Mutating an antibody Fv against a Belnapia DUF6894 protein

The target is a DUF6894 domain-containing protein from Belnapia: MPRFYFHLRDDAGLVRDPEGSELPDLDAARAEALADARSLVAEWLRMGQVVDGRRFEIADEAGQVLAVIPLRDVLKLPEE

The starting Fv is: VH: QVQLQESGAEVMKPGASVKISCKATGYTLSGFIMEWVKQRPGHGLEWIGEINAETGEAYYNEKFKGKATFTADTSSNTAYMQLSSLTSEDSAVYYCARWSRPGTYWGQGTTLTVSS VL: DIELTQSPATLSVTPGDSVSLSCRASQSVSKSLHWYQQKSHESPRLLIKYATEPMSGIPSRFSGSGSGTDFTLSINSVETEDFGMYFCQQDLRAPVTFGGGTKLEIK

Folding the sequences together gives this model.
Amino acid sequence: MPRFYFHLRDDAGLVRDPEGSELPDLDAARAEALADARSLVAEWLRMGQVVDGRRFEIADEAGQVLAVIPLRDVLKLPEE
Amino acid sequence: QVQLQESGAEVMKPGASVKISCKATGYTLSGFIMEWVKQRPGHGLEWIGEINAETGEAYYNEKFKGKATFTADTSSNTAYMQLSSLTSEDSAVYYCARWSRPGTYWGQGTTLTVSS
Amino acid sequence: DIELTQSPATLSVTPGDSVSLSCRASQSVSKSLHWYQQKSHESPRLLIKYATEPMSGIPSRFSGSGSGTDFTLSINSVETEDFGMYFCQQDLRAPVTFGGGTKLEIK
């Protein structure tokens, strides 16, 4: 199975994922990134912290950035 | 075969600007991160920052904000770093690099000399 | 910023000696610590990635150990081609930082 790395990007640069996760494809990697983002955002909200503009960058072994998942995307607000 | 070919050595006067190029061969620059590193004798290696070559988003070490500007041209498969308002402190060797888990690739270095 | 402190600054040895180079991080970098060799007028060469993983083609006399804040590069039986600069790098969190280097020179 391919290995995907979930780096956390902010304005200063990256916090890199040194381990990565073996997952069947990019769709699985996107789903895992969203799950991880939900956990982080939930913890931030529990601690009274702001959900800022951080995002996951999903990369492969070669370092190619395959997808970008903003953490705020886990917040599904009604359109009104 | 991944290779990074930098532009040639530059001699510049204080106050000028210079643009260093880094041409990638053996892979398509788009989608990858390009790193820029400064090396001065006695000051070691300093990370200047990085750019996502596809999106053009650049991230700078705070020490180099306002000094360095990164761009990338995916059509020529070339990344660029511009250094502005040159001083003698900017005299150094500048590397572009791509860091990947199987291996790292570094340009050959561009020597910049800033003298009056 | 994560500061990397290398010691000693210079190691003067005779070929055949075994040596250890130290890199200490100001805060944990987990295993995201990499060792480079650089000879005069050359680009850096990655020797050991992630503290302990040798790169393909690196002589077996080079090995890395450590995690967290304390890291060591070991060279068993130094050869004449090993003289030069050695530096560590952390890339766990931006800004990416490098140690000041250890010069390995002939006694």

The site spans target strand residues, including Y5, R9, L14, V15 and R55, and loops bearing R16, P18 and E61 to V65. Binder residues take H: or L: for heavy or light chain and are numbered sequentially along each; target residues have no prefix. None of these antibodies has been made or assayed, and all structures and binding effects are predictions. Each variant is compared with the baseline, the best design so far.

In CDR-H2, H:E50 forms salt bridges with R9 and R16, H:N52 grazes V65, and H:Y59 lies against R9 and hydrogen-bonds to R55. What do H:E50G, H:N52I and H:Y59K do? Predicted binding is far weaker. The Fv docks differently, with H:I52 against W44, M47 and Q49, and H:K59 against R46 and M47. Removing an acid and adding a lysine probably suits the original arginine-rich patch poorly.

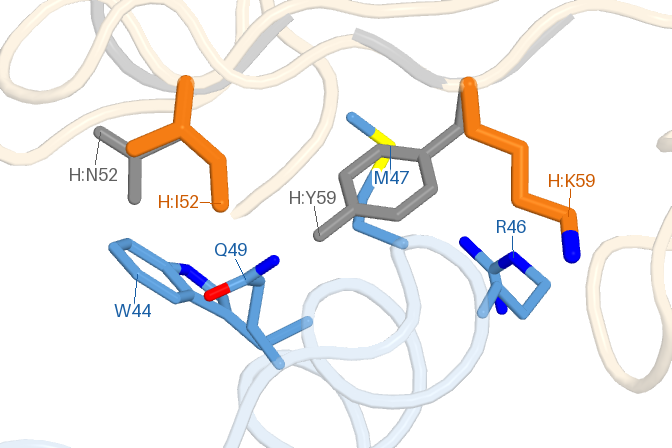
H:Y59K and H:N52I near target W44, R46, M47 and Q49, with the old binder overlaid on the new pose, old side chains gray, new ones orange and target residues blue. Each close-up shows one of several predicted models, with close polar atoms joined by dashes; the text counts only contacts that most of the models share.

H:R101 in CDR-H3 rests on Y5 and hydrogen-bonds to it and to the backbones of P18 and E61. L:S32 skims P18, and L:L92 pairs backbones with R16. How does a variant with H:R101S, L:S32G and L:L92I fare? It has much weaker predicted binding. L:I92 adds packing on P18 and L:D91 gains a salt bridge to R16, but H:S101 makes only a backbone bond to A62. Serine is likely too short to reach Y5.

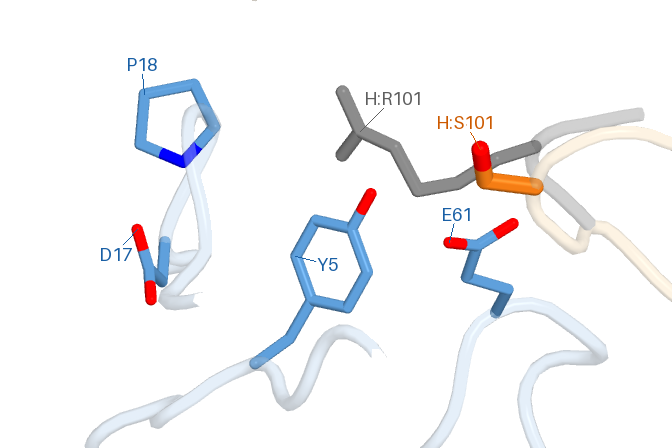
H:R101S with target Y5, P18 and E61.

H:S100 sits against A62. What if H:S100T accompanies H:R101A and L:S32A, at the positions facing Y5 and P18? Predicted binding weakens. H:T100 and L:A32 keep their predecessors' contacts, but H:A101 has no lasting partner, which points to the lost arginine contacts as the likely cost.

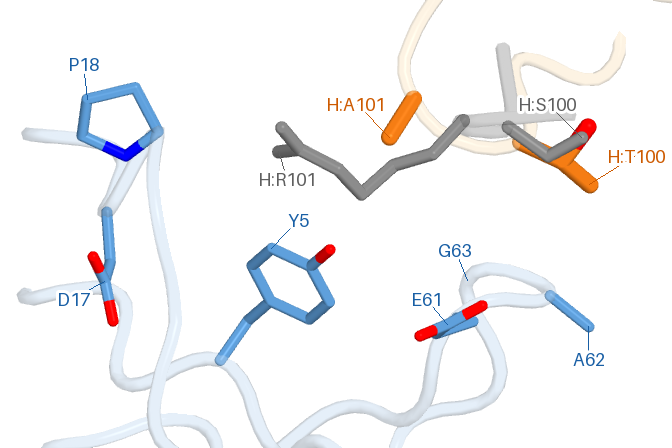
H:R101A and H:S100T with target Y5, P18, E61 and A62.

H:E35, like H:E50, pairs its charge with R16, while L:A94 touches G13 and bonds to the L14 backbone. What follows from H:E35S, H:E50M and L:A94H? Binding is predicted to be far weaker, and no reliable arrangement of the complex emerges. Leaving the target arginines without these acids is a plausible cause, though histidine may also crowd G13.

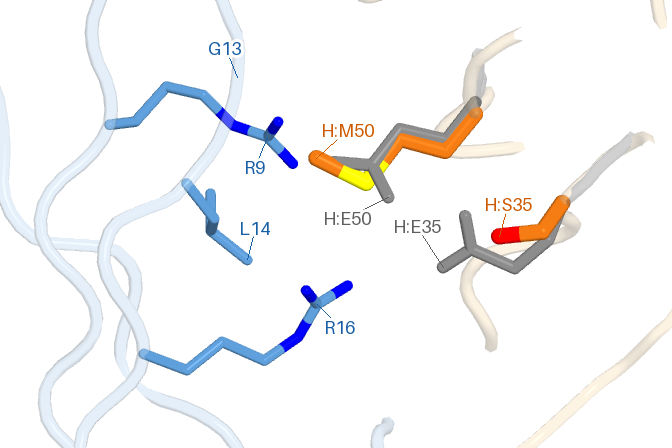
H:E50M and H:E35S, overlaid on the earlier pose, near target R9 and R16.

L:K31 brushes E19, and L:Y50 lies against P18. Suppose L:K31M and L:Y50F join H:R101W, replacing the arginine on Y5: what happens? The result is much weaker predicted binding, with uncertain docking. Tryptophan may be too bulky between Y5 and E61, but its effect cannot be separated from the others.

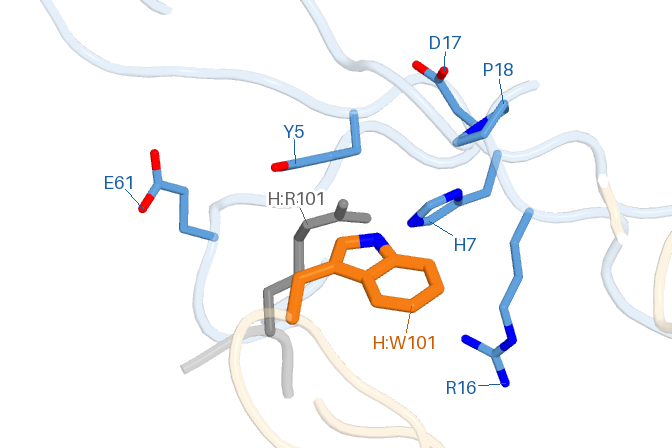
H:R101W with target Y5, H7, P18 and E61.

How about H:E50Y, H:R101K and L:L92W, which alter the acid facing R9 and R16, the arginine on Y5, and a backbone partner of R16? Predicted binding is far weaker, and the Fv cannot be placed reliably. Tyrosine cannot form salt bridges and lysine lacks arginine's flat hydrogen-bonding group, so either could contribute.

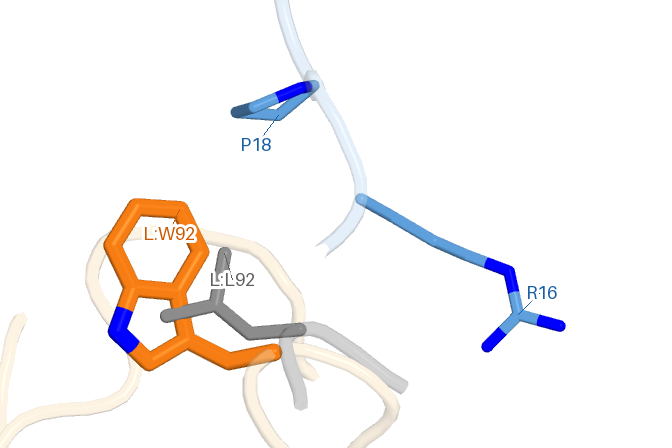
L:L92W, overlaid on the earlier pose, beside target R16 and P18.

H:N52 lies at the edge of V65, H:Y59 contacts R9 and R55, and L:L92 bonds to R16. What comes of H:N52Y, H:Y59L and L:L92V? These mutations make predicted binding much weaker. With no trustworthy structure, one guess is that leucine's inability to hydrogen-bond to R55 matters.

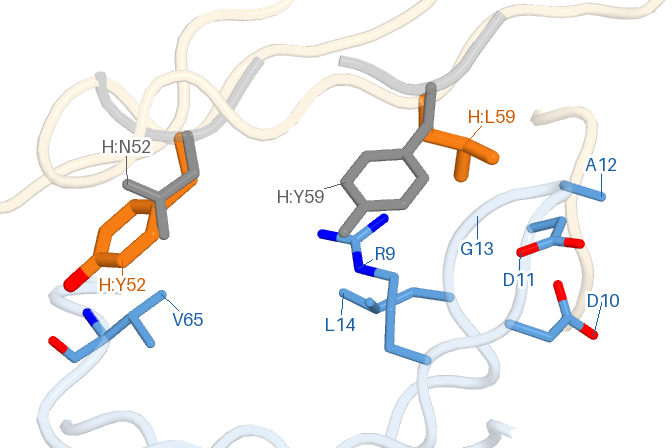
H:Y59L and H:N52Y, overlaid on the earlier pose, near target R9, G13, L14 and V65.

H:F32 covers A62, G63 and Q64, H:N52 grazes V65, and H:E57 forms a salt bridge with R55. What is the effect of H:F32W, H:N52I and H:E57D? Predicted binding becomes far weaker, and the binding mode is unresolved. The larger ring may fit the loop poorly, or the shorter acid may miss R55.

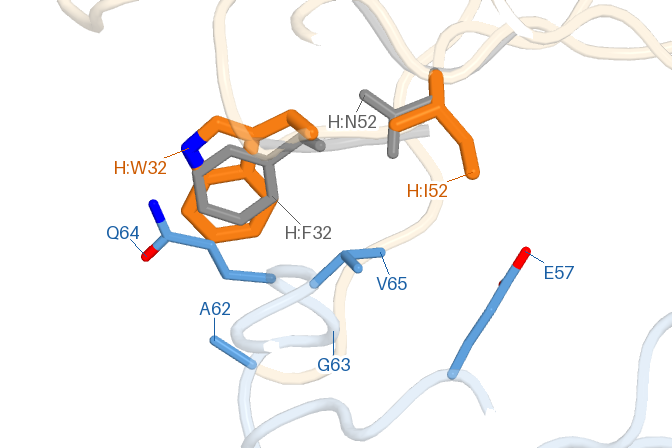
H:F32W and H:N52I with target E57 and A62 to V65.

L:K31 in CDR-L1 makes only glancing contact with E19. What does L:K31F do alone? It gives weaker predicted binding, although the ring lies against P18 and E19 and L:A94 gains packing on L14. The contacts do not explain this; perhaps lysine's charge is useful near the acidic E19.

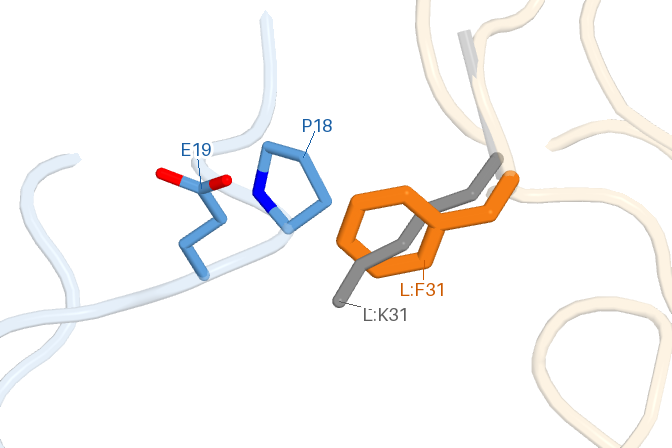
L:K31F with target P18 and E19.

H:F32 and H:S100 both touch A62, and L:A94 sits against G13. Where do H:F32Y, H:S100T and L:A94L lead? They lead to much weaker predicted binding and no dependable pose. An earlier variant still docks with H:T100, so suspicion falls more on the added tyrosine hydroxyl or the bulky leucine.

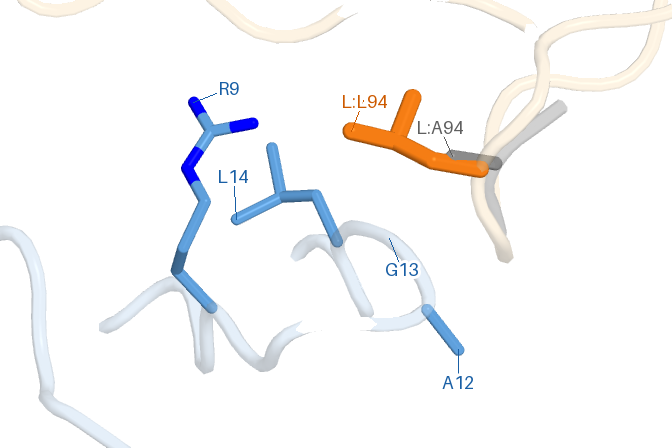
L:A94L with target R9, A12, G13 and L14.

L:V96 in CDR-L3 only just reaches R16. What happens when L:V96G removes its side chain? Predicted binding is stronger, and this variant becomes the baseline. Glycine has no stable contact, but H:W99 now settles against target H7, R16 and G63. The H:E50 salt bridge to R16 is lost, as are hydrogen bonds from H:R101 to Y5 and L:D91 to R16. The freed space may let the tryptophan pack more closely.

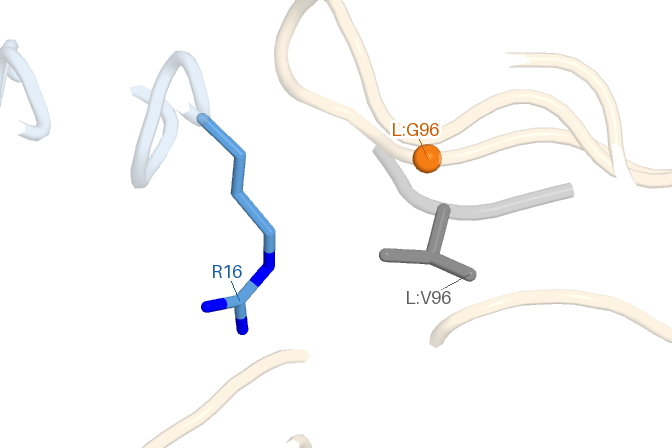
L:V96G beside target R16.

In this baseline, H:I33 touches V65, H:R101 lies against Y5 and E61, and L:A94 meets A12 and G13. How do H:I33Y, H:R101H and L:A94T compare? Predicted binding strengthens, and all three are carried forward. H:Y33 keeps V65 while packing against and hydrogen-bonding to R9 and E57. H:H101 stays on Y5 and E61 and bonds to the D60 backbone, L:T94 hydrogen-bonds to the L14 backbone, and H:E50 regains R16. Side chains that both pack and hydrogen-bond probably suit this polar surface, though no single mutation can be credited.

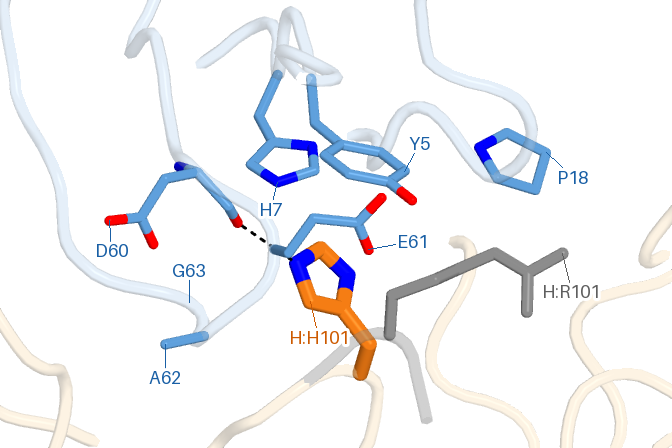
H:R101H with target Y5, P18, D60 and E61.

With H:F32 on the A62 loop, H:Y33 on R9, E57 and V65, and H:H101 on Y5, what do H:F32Y, H:Y33E and H:H101R bring? They bring far weaker predicted binding and no settled placement. Arginine at H:101 docks in earlier baselines, so likelier causes are the hydroxyl at H:32 or an acid replacing the ring beside target E57.

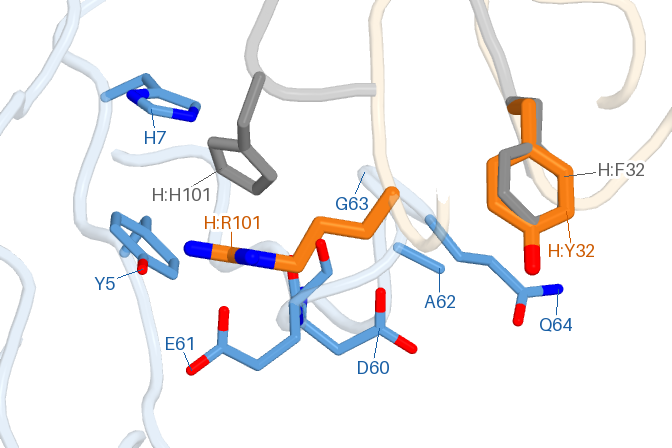
H:H101R and H:F32Y, overlaid on the earlier pose, near target Y5 and D60 to Q64.

H:Y33 spans R9, E57 and V65, L:Y50 meets P18, and L:L92 bonds to R16. What results from H:Y33P, L:Y50F and L:L92N? Predicted binding is much weaker, with the geometry left in doubt. Proline cannot supply tyrosine's hydrogen bonds and may distort CDR-H1, although the light-chain mutations could also contribute.

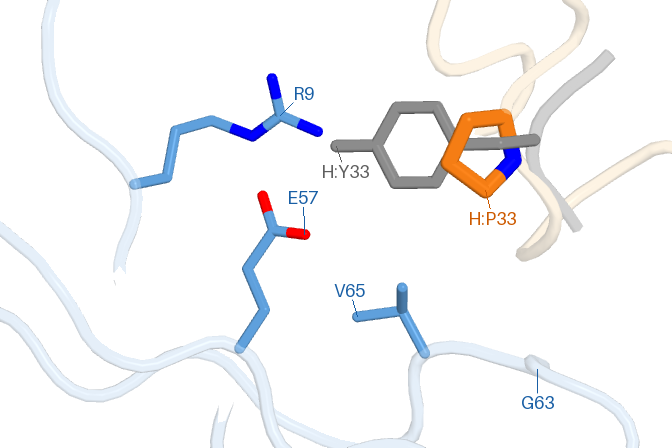
H:Y33P with target R9, E57, G63 and V65.

H:S100 now hydrogen-bonds to the A62 backbone, while H:P102 and L:G96 have no persistent target contact. What do H:S100G, H:P102A and the reversion L:G96V do? Binding is predicted to be stronger, and the baseline takes all three. H:A102 lies against E61 and pairs backbones with it. H:G100 and L:V96 touch the target only lightly, and H:W99 loses its packing on R16 and G63. Alanine has the backbone NH that proline lacks, and glycine may help the loop adjust, but neither effect is isolated.

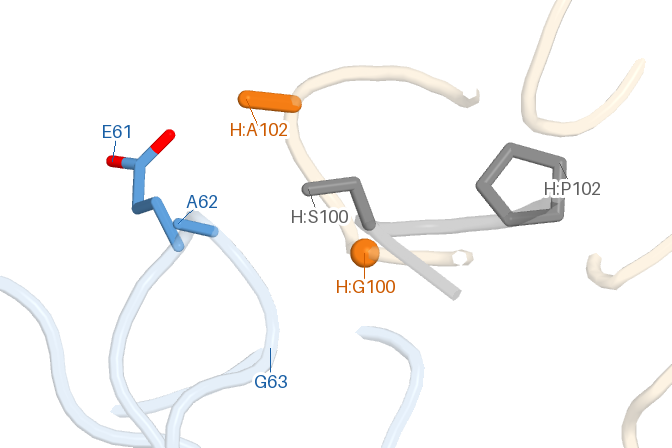
H:S100G and H:P102A with target E61, A62 and G63.

The best design overall carries H:I33Y, H:S100G, H:R101H, H:P102A and L:A94T. Its interface is modelled with confidence, and its predicted binding is far stronger than that of the starting Fv.

Its sequence is: VH: QVQLQESGAEVMKPGASVKISCKATGYTLSGFYMEWVKQRPGHGLEWIGEINAETGEAYYNEKFKGKATFTADTSSNTAYMQLSSLTSEDSAVYYCARWGHAGTYWGQGTTLTVSS VL: DIELTQSPATLSVTPGDSVSLSCRASQSVSKSLHWYQQKSHESPRLLIKYATEPMSGIPSRFSGSGSGTDFTLSINSVETEDFGMYFCQQDLRTPVTFGGGTKLEIK

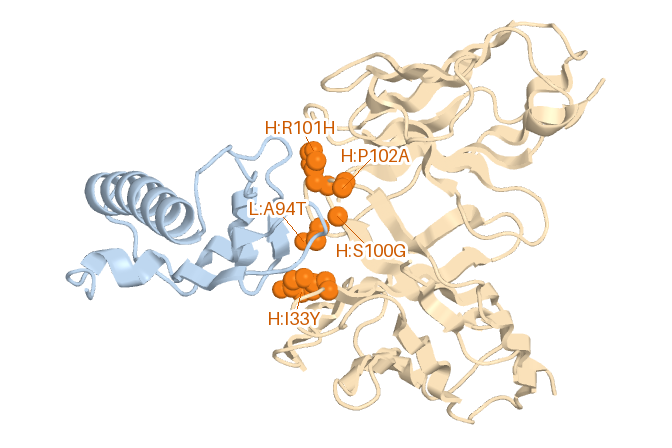
The whole final complex, with the target pale blue, the binder pale orange and side chains that differ from the start as orange spheres.

What does this target want from a binder? The predictions favor acids at H:35 and H:50 facing the R9 and R16 patch, flanked by tyrosines at H:33 and H:59 that both pack and hydrogen-bond. Along E61 to V65, they favor phenylalanine at H:32 and backbone bonds from H:G31 and H:A102, with histidine or arginine at H:101 reaching Y5. In the light chain, they favor L:Y50 on P18 and CDR-L3 backbone bonds to L14 and R16, with a compact residue such as threonine at L:94.

The predictions argue against removing those acids, enlarging H:F32, putting glutamate or proline at H:33, or placing very small or very bulky residues at H:101, though these lessons come from combined mutations. The single mutation L:K31F shows that extra hydrophobic contact at the rim need not strengthen predicted binding.